Tuning a minibinder against a Novosphingobium thioesterase domain

The starting design is a 69-residue minibinder that lays its third strand alongside a strand of the target, a thioesterase domain-containing protein from Novosphingobium. All structures and binding effects described here are computed, with none measured.

Target sequence: MDGVEVGLQAEEHLANDNLGIVHGGAMMTFADMALGCGVGHALRKGEPLGDPAHSRFVTAQLQVHFVSAAQVGEFILCRPEVVRATSSMVFMRGLIEAAGRTVASVDGIFKLLGTSKARA

Starting design: MVIPFTLGGKNYYLRMREFEPPASSPSSPLAVVVESDDDPLFPVKVRERVGGEDRFFVLEIIEVPDDDQ

Predicted complex (target, then binder):
């Protein structure tokens, strides 16, 4: 039950003007932000990490498989899931959903900065 | 929390703010409008649940205006 749920209102500036479909790049940015929120949550929850400013991470890999379109006006949702966390990396996955449909499947690899300090 | 970055020759920053959803939210607490004077590009809403307690955040990407304006 612990975890994060991440959402975004699909507004017009995120879409192709002619189609009303959220641009793929916008979906990728959302995916990166959503999985990153999952990483941040996992780092605080699983260990006494001290100051969060010392437990930073960067995206090393992001993969998005577009399954269907998200439309302007829909609320886009993701519940990121930790596949595995090591001392230096966190492997993440999730489904992006809109209006009960799967819009994309996503996964990412995040590299922890200062890894020797995070796992003493 | 504010994190600046540059993309495509423009300056942006990433900001996280905590908010309280209305107690009588009709559907998802994440679907509520969180007003901002800064007109964020990507106002992503986050529900974080720890030990049965929910906290809600909005994560915003905000473009810094050009100097010549």
């Amino acid at each position: 039950m612990d975890g994060v749920e991440v959402g975004l209102q699909a507004e017009e500036h995120l879409a192709n003007d002619n189609l009303g479909i959220v641009h793929g790049g916008a979906m990728m940015t959302f995916a990166d932000m959503a999985l990153g929120c999952g990483v941040g949550h996992a780092l605080r929850k699983g260990e006494p990490l001290g100051d969060p400013a010392h437990s930073r991470f960067v995206t090393a890999q992001l993969q998005v498989h577009f399954v269907s379109a998200a439309q302007v006006g829909e609320f886009i949702l993701c519940r990121p899931e930790v596949v595995r966390a090591t001392s230096s990396m966190v492997f993440m996955r999730g489904l992006i959903e809109a209006a009960g449909r799967t819009v994309a499947s996503v996964d990412g690899i995040f590299k922890l900065l200062g890894t020797s300090k995070a796992r003493a | 929390m504010v994190i600046p970055f540059t993309l495509g020759g423009k300056n942006y920053y990433l900001r996280m703010r905590e908010f309280e959803p209305p107690a009588s939210s009709p559907s998802s607490p994440l679907a509520v409008v969180v007003e901002s004077d800064d007109d964020p590009l990507f106002p992503v809403k986050v529900r974080e649940r720890v030990g049965g307690e929910d906290r809600f955040f909005v994560l915003e990407i905000i473009e810094v205006p050009d100097d010549d304006q």

Binder Lys45, Arg47 and Arg49 pair through backbone hydrogen bonds with target Gly7, Glu5 and Gly3. Binder Phe42 and Val44 rest on a largely nonpolar patch that includes target Leu8, Phe30 and Met33. Every substitution below is in the binder, and each mutant is built from, and compared with, the best design so far.

The first mutant carries R47Y and E48D. Binder Arg47 forms a salt bridge with target Glu5, while binder Glu48 lies against target Val4, hydrogen-bonds to target His41 and forms a salt bridge with target Arg44. Predicted binding is far weaker, and no reliable pose emerges. Tyrosine lacks the positive charge and aspartate has a shorter reach, so either could be responsible.

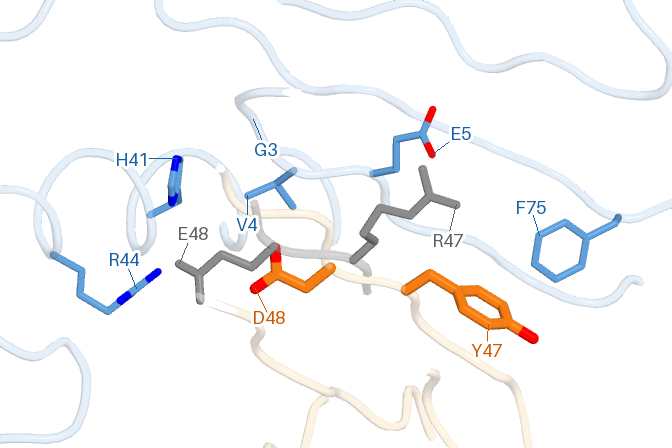
R47Y and E48D near target Glu5, His41 and Arg44, with old side chains in gray, new ones in orange and target residues in blue. Throughout, dashed lines are the polar contacts of just the one model drawn; the text follows the consensus of the predictions, so the two can differ.

Next come A31E, F42L and E48K. Binder Ala31 grazes target Phe75, binder Phe42 nestles among target Leu8, Leu14, Ala26, Thr29, Phe30 and Met33, and binder Glu48 engages target His41 and Arg44. The combination is predicted to be highly deleterious. The complex cannot be modelled with confidence, but leucine may underfill the pocket, and lysine would bring positive charge toward target Arg44.

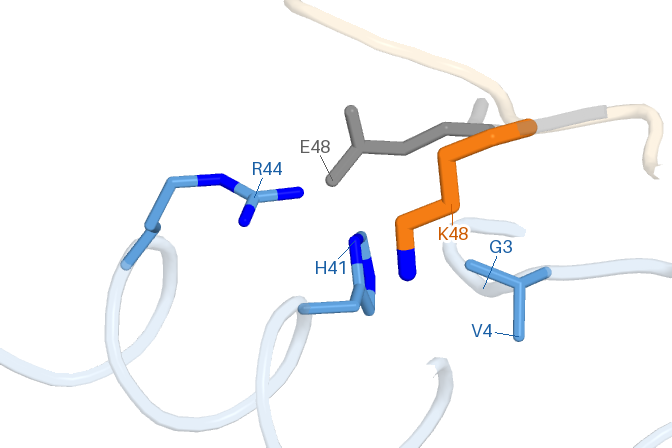
E48K, laid onto the earlier pose, near target Val4, His41 and Arg44.

K45Y and E48I replace a lysine that pairs with target Gly7 through its backbone and the glutamate that reaches target His41 and Arg44. They are expected to reduce affinity sharply, leaving the binder's placement uncertain. Isoleucine can make neither of glutamate's polar side-chain interactions, though the tyrosine may also contribute.

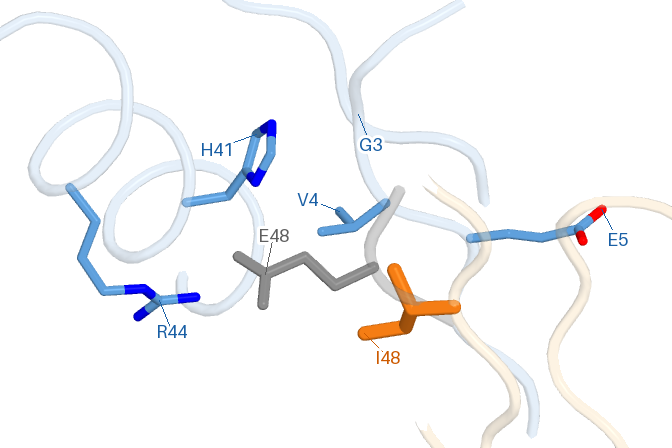
E48I, laid onto the earlier pose, near target Val4, His41 and Arg44.

Another mutant combines L30I, V46R and E48D. Binder Leu30 rests on target Glu5 and Phe75, binder Val46 on target Val4 and Val6, and binder Glu48 is bonded to target His41. This set is predicted to destabilize the complex greatly, with no dependable pose. Besides the shortened acid, a long, charged arginine may be a poor match for two valines.

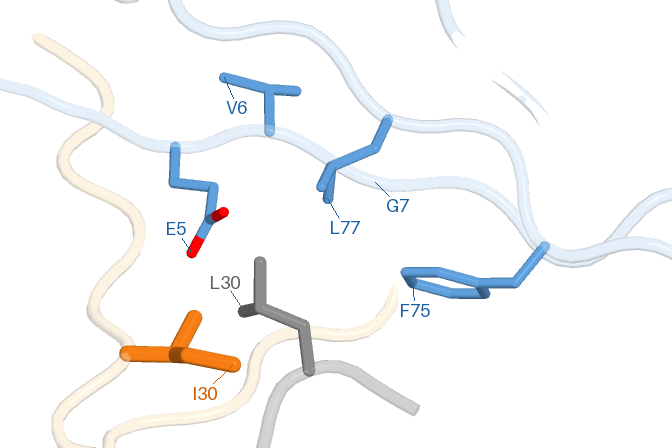
L30I, laid onto the earlier pose, near target Glu5, Phe75 and Leu77.

A31R and V50I enlarge two residues that make only glancing contact, binder Ala31 with target Phe75 and binder Val50 with target Asp2 and His41. The pair is predicted to improve binding and becomes the best design so far. Binder Arg31 now lies against target Phe75, and binder Ile50 against target Gly46. Binder Met16 gains contact with target Leu49, and binder Glu48 meets target Pro48 while losing its salt bridge to target Arg44. Fuller packing at the edges probably helps, although the credit cannot be divided.

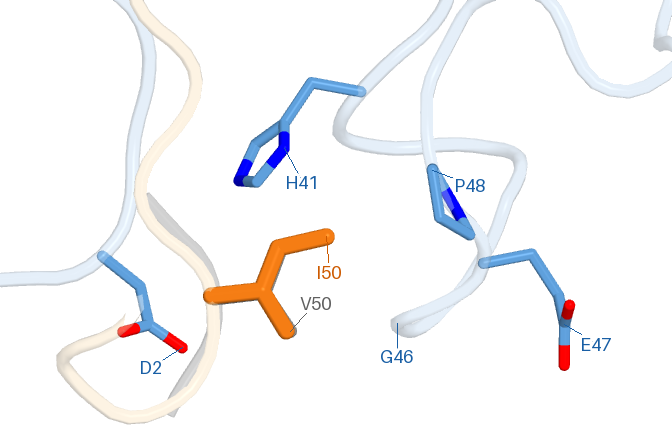
V50I near target Asp2, His41, Gly46 and Pro48.

V44F and K45R alter neighbors on the binder's pairing strand. Val44 contacts target Val6, Leu8, Phe30 and Met33, and Lys45 pairs with target Gly7. Here predicted binding is weaker. Binder Arg45 keeps the backbone bond and reaches target Phe75, while binder Phe44 keeps all of valine's partners except Val6. Binder Phe42 and Ile61 lose target Met33, and binder Val46 loses target Val4. The ring may displace its neighbors, but that need not explain the outcome.

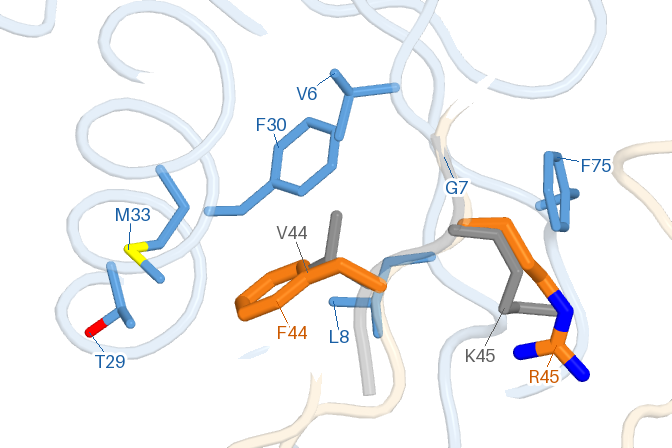
V44F and K45R near target Gly7, Leu8, Phe30, Met33 and Phe75.

In the mutant with R31N and P43Q, the binder residues replaced are an arginine lying on target Phe75 and a proline that brushes target Leu8. The change is predicted to be neutral. Binder Asn31 still meets target Phe75, and binder Gln43 only skims target Gly7 and Leu8. That phenylalanine apparently does not require a positively charged partner.

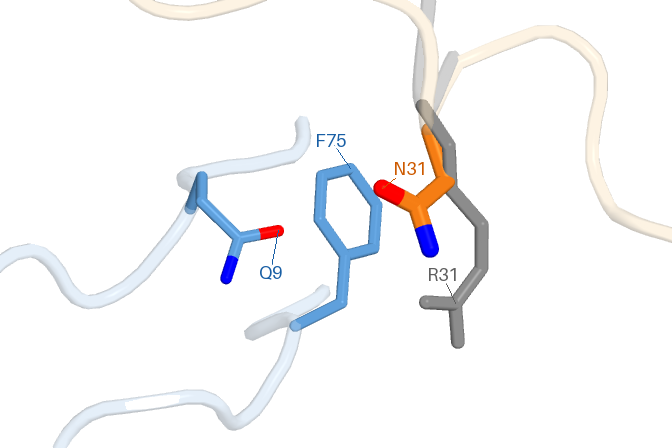
R31N near target Gln9 and Phe75.

P43Q is then paired with V44F, changing the proline beside target Leu8 and the valine on the nonpolar patch. Together they are expected to enhance affinity, and both are carried forward. Binder Gln43 makes little contact, and binder Phe44 sits on target Leu8, Phe30 and Met33. Binder Phe42, Val46 and Ile61 lose the same contacts as with V44F and K45R, so the contacts do not explain the different result. Perhaps removing the rigid proline lets the strand accommodate the ring.

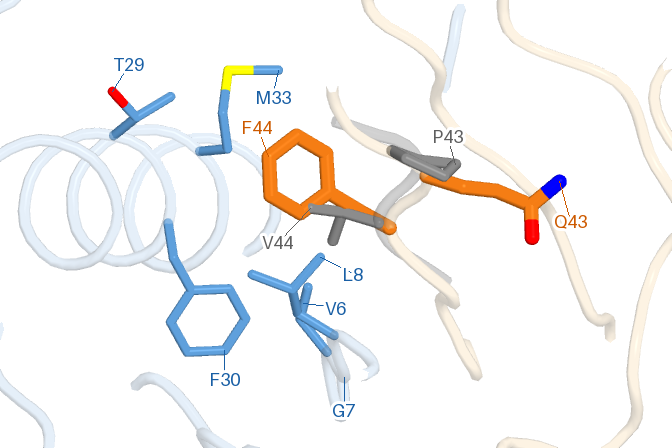
P43Q and V44F near target Gly7, Leu8, Phe30 and Met33.

M1L and K45G replace binder Met1, which now touches target Gly50, and the lysine opposite target Gly7. This mutant is predicted to impair binding. Binder Leu1 finds no lasting contact, and binder Gly45 keeps the backbone bond, but binder Phe42 loses target Leu8. Glycine's flexibility may loosen the strand.

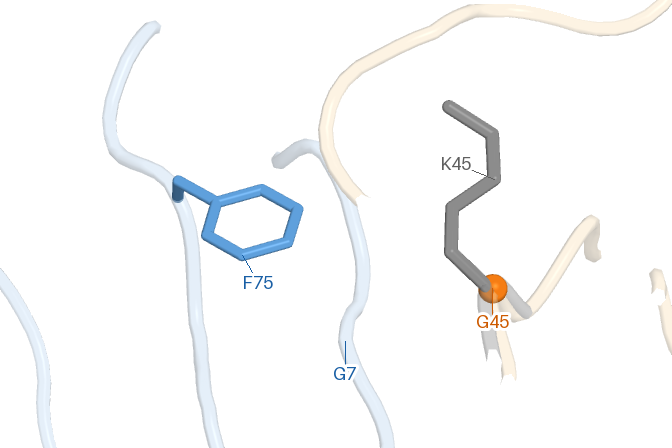
K45G near target Gly7 and Phe75.

L41R, R47V and R49Y all fall on the pairing strand. Binder Leu41 has a backbone hydrogen bond to target His13, binder Arg47 bridges to target Glu5, and binder Arg49 lies over target Met1 and Asp2. A large drop in affinity is predicted, and the pose is unresolved. Losing two arginines along this acidic stretch of the target is a plausible cause.

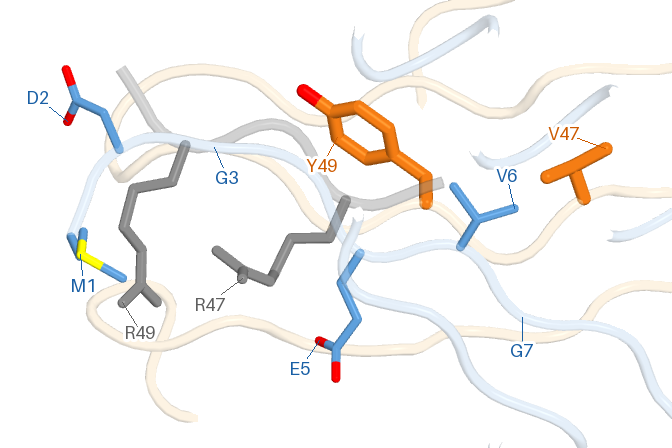
R47V and R49Y, laid onto the earlier pose, near target Met1, Asp2, Gly3 and Glu5.

L30I and F44L exchange one nonpolar side chain for another, at binder Leu30 on target Glu5 and Phe75 and at binder Phe44 on target Leu8, Phe30 and Met33. Predicted binding is about the same. Binder Ile30 adds target Leu77, binder Leu44 trades target Leu8 for Val6, and binder Ile61 regains target Met33. Both sites seem to accept more than one hydrophobic shape, so L30I looks an unlikely cause of the earlier loss with V46R and E48D.

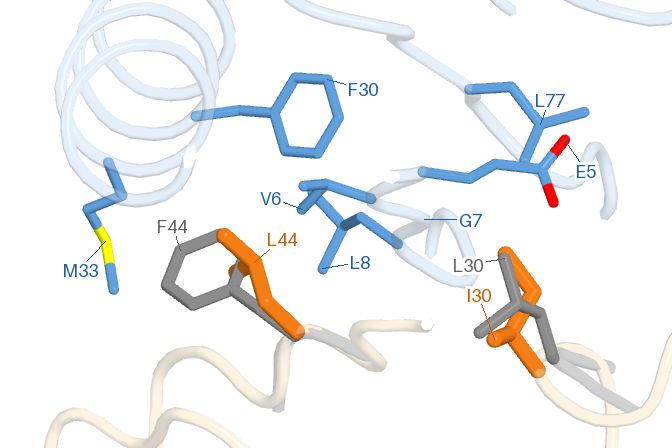
L30I and F44L near target Val6, Leu8, Phe30, Met33 and Leu77.

S28N and K45R change a binder serine with no steady target contact and the lysine paired with target Gly7. They are expected to leave affinity essentially unchanged. Binder Asn28 grazes target Glu5 and Leu77, and binder Arg45 again reaches target Phe75, while binder Arg47 packs less against target Glu5. Arginine at 45 therefore seems tolerable here, despite its presence in an earlier mutant with weaker predicted binding.

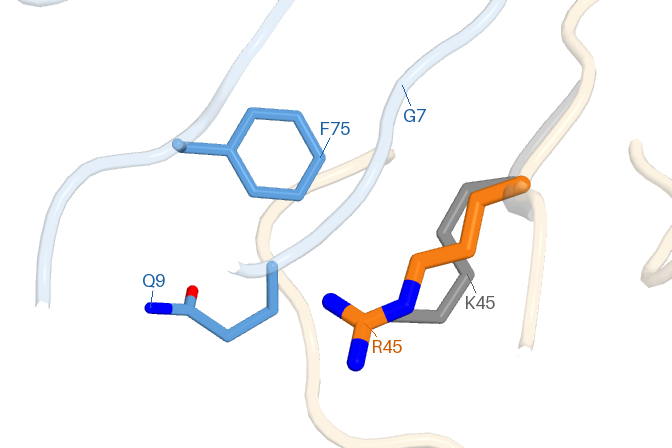
K45R near target Gly7, Gln9 and Phe75.

R31H, R47F and F57I follow. Binder Arg31 rests on target Phe75, binder Arg47 bridges to target Glu5, and binder Phe57 lightly touches target Pro48 and Leu49. The three are predicted to impair binding severely, and no trustworthy pose results. As with tyrosine and valine, phenylalanine at 47 cannot form the salt bridge, which makes it a suspect, though none of these substitutions is tested alone.

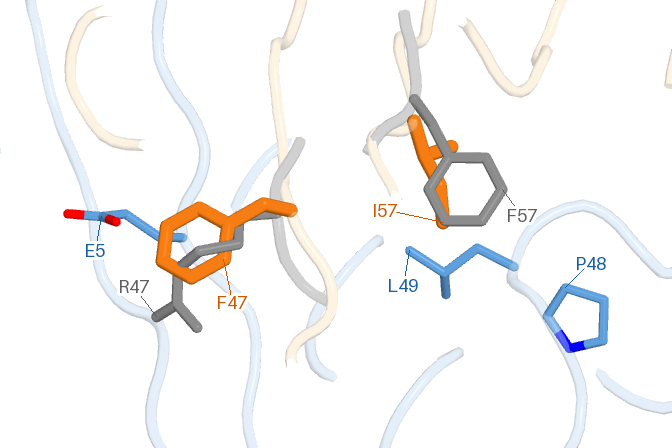
R47F and F57I, laid onto the earlier pose, near target Glu5, Pro48 and Leu49.

F42Y adds a hydroxyl to the ring held by target Leu8, Leu14, Ala26 and Thr29, and G51I adds a branched side chain where the binder's backbone bonds to target Asp2. The pair is predicted to be strongly deleterious, and the binder has no clear placement. The pocket may lack room or a partner for the hydroxyl, or isoleucine may strain the binder's loop.

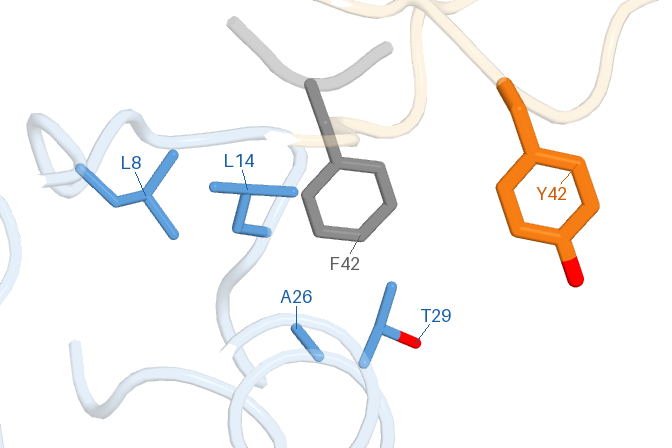
F42Y, laid onto the earlier pose, near target Leu8, Leu14, Ala26 and Thr29.

L30P, R49L and R55K affect the binder's contacts with target Glu5 and Phe75, with Met1 and Asp2, and with Pro48, respectively. Predicted binding is much weaker, again without a reliable pose. Proline could distort the binder's loop, and leucine removes a positive charge beside target Asp2, but the effects cannot be separated.

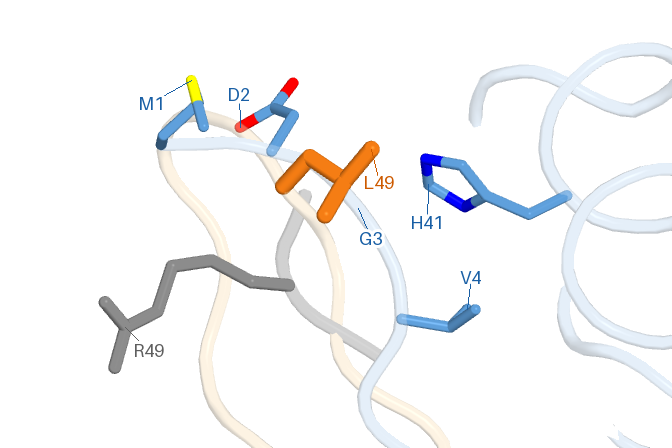
R49L, laid onto the earlier pose, near target Met1, Asp2 and Gly3.

M16Q, G51R and L59M change binder residues that meet target Leu49, Asp2 and Met33, respectively. Their net effect is predicted to be neutral. Binder Gln16 lets go of target Leu49, binder Met59 stays on target Met33, and binder Arg51 keeps the backbone bond to target Asp2 without forming a salt bridge. Position 51 can evidently hold a large side chain, so bulk alone is unlikely to explain the result with G51I.

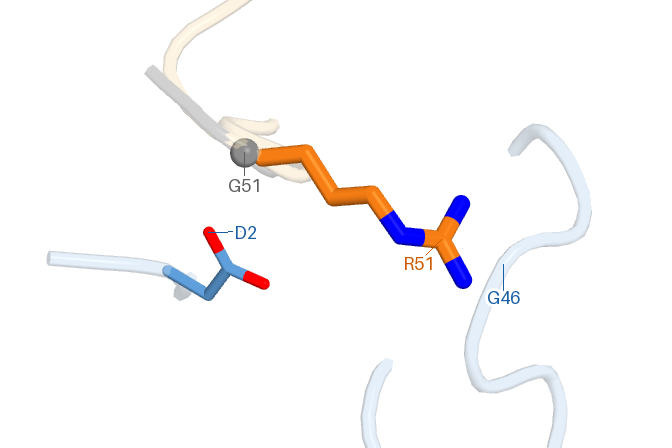
G51R near target Asp2 and Gly46.

M1G, S27P and G51D replace binder Met1 on target Gly50, binder Ser27 with no steady partner, and binder Gly51, bonded to target Asp2. This mutant is predicted to stabilize the complex and becomes the best design so far. Binder Gly1 and Pro27 make no lasting target contact, and binder Asp51 keeps the backbone bond while placing like charge near target Asp2. These contacts do not account for the gain, though proline might steady its loop.

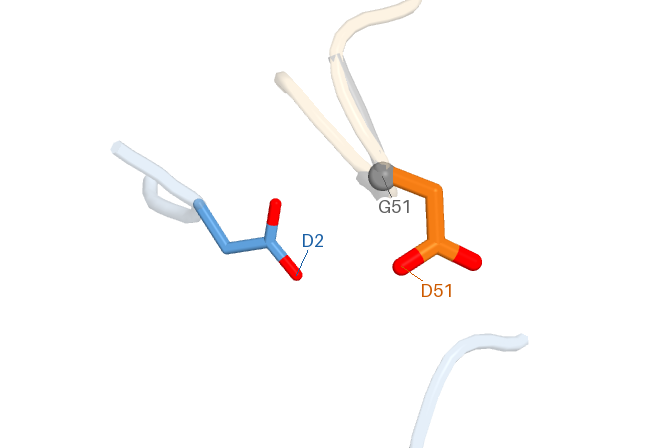
G51D beside target Asp2.

That mutant is the best design overall. It carries M1G, S27P, A31R, P43Q, V44F, V50I and G51D, has a confidently modelled interface, and is predicted to bind far more strongly than the starting design.

Final design: GVIPFTLGGKNYYLRMREFEPPASSPPSPLRVVVESDDDPLFQFKVRERIDGEDRFFVLEIIEVPDDDQ

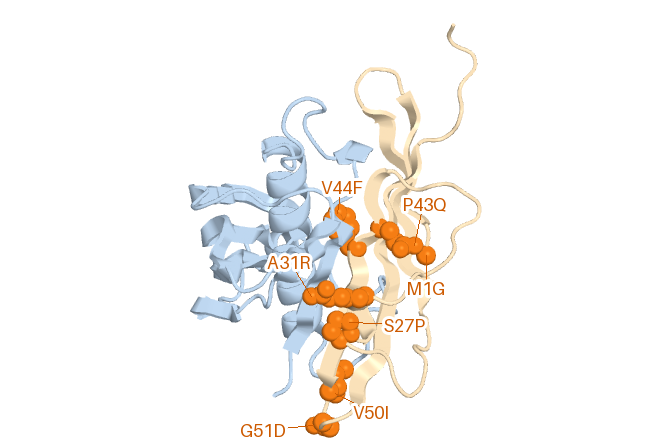
The final complex, with the target in pale blue, the binder in pale orange and side chains that differ from the start as orange spheres.

The predictions favor a binder strand that pairs with target Gly3, Glu5 and Gly7 and presents nonpolar side chains to the adjoining patch: phenylalanine at binder position 42, phenylalanine or leucine at 44 with glutamine at 43, and valine at 46. They also favor Arg47 opposite target Glu5, Glu48 reaching target His41, and Arg49 over target Met1 and Asp2. Every mutant that changes binder position 42, 47, 48 or 49 has far weaker predicted binding, although each also carries other substitutions.

The edges appear more forgiving. The models accept leucine or isoleucine at binder position 30, arginine or asparagine at 31 and either charge at 51, and the best design fills the space by target Gly46 with Ile50. What they suggest avoiding is removing or shortening the charged side chains at binder positions 47 to 49, altering the ring at 42, and, more tentatively, placing glycine at 45, charge at 46 or proline at 30.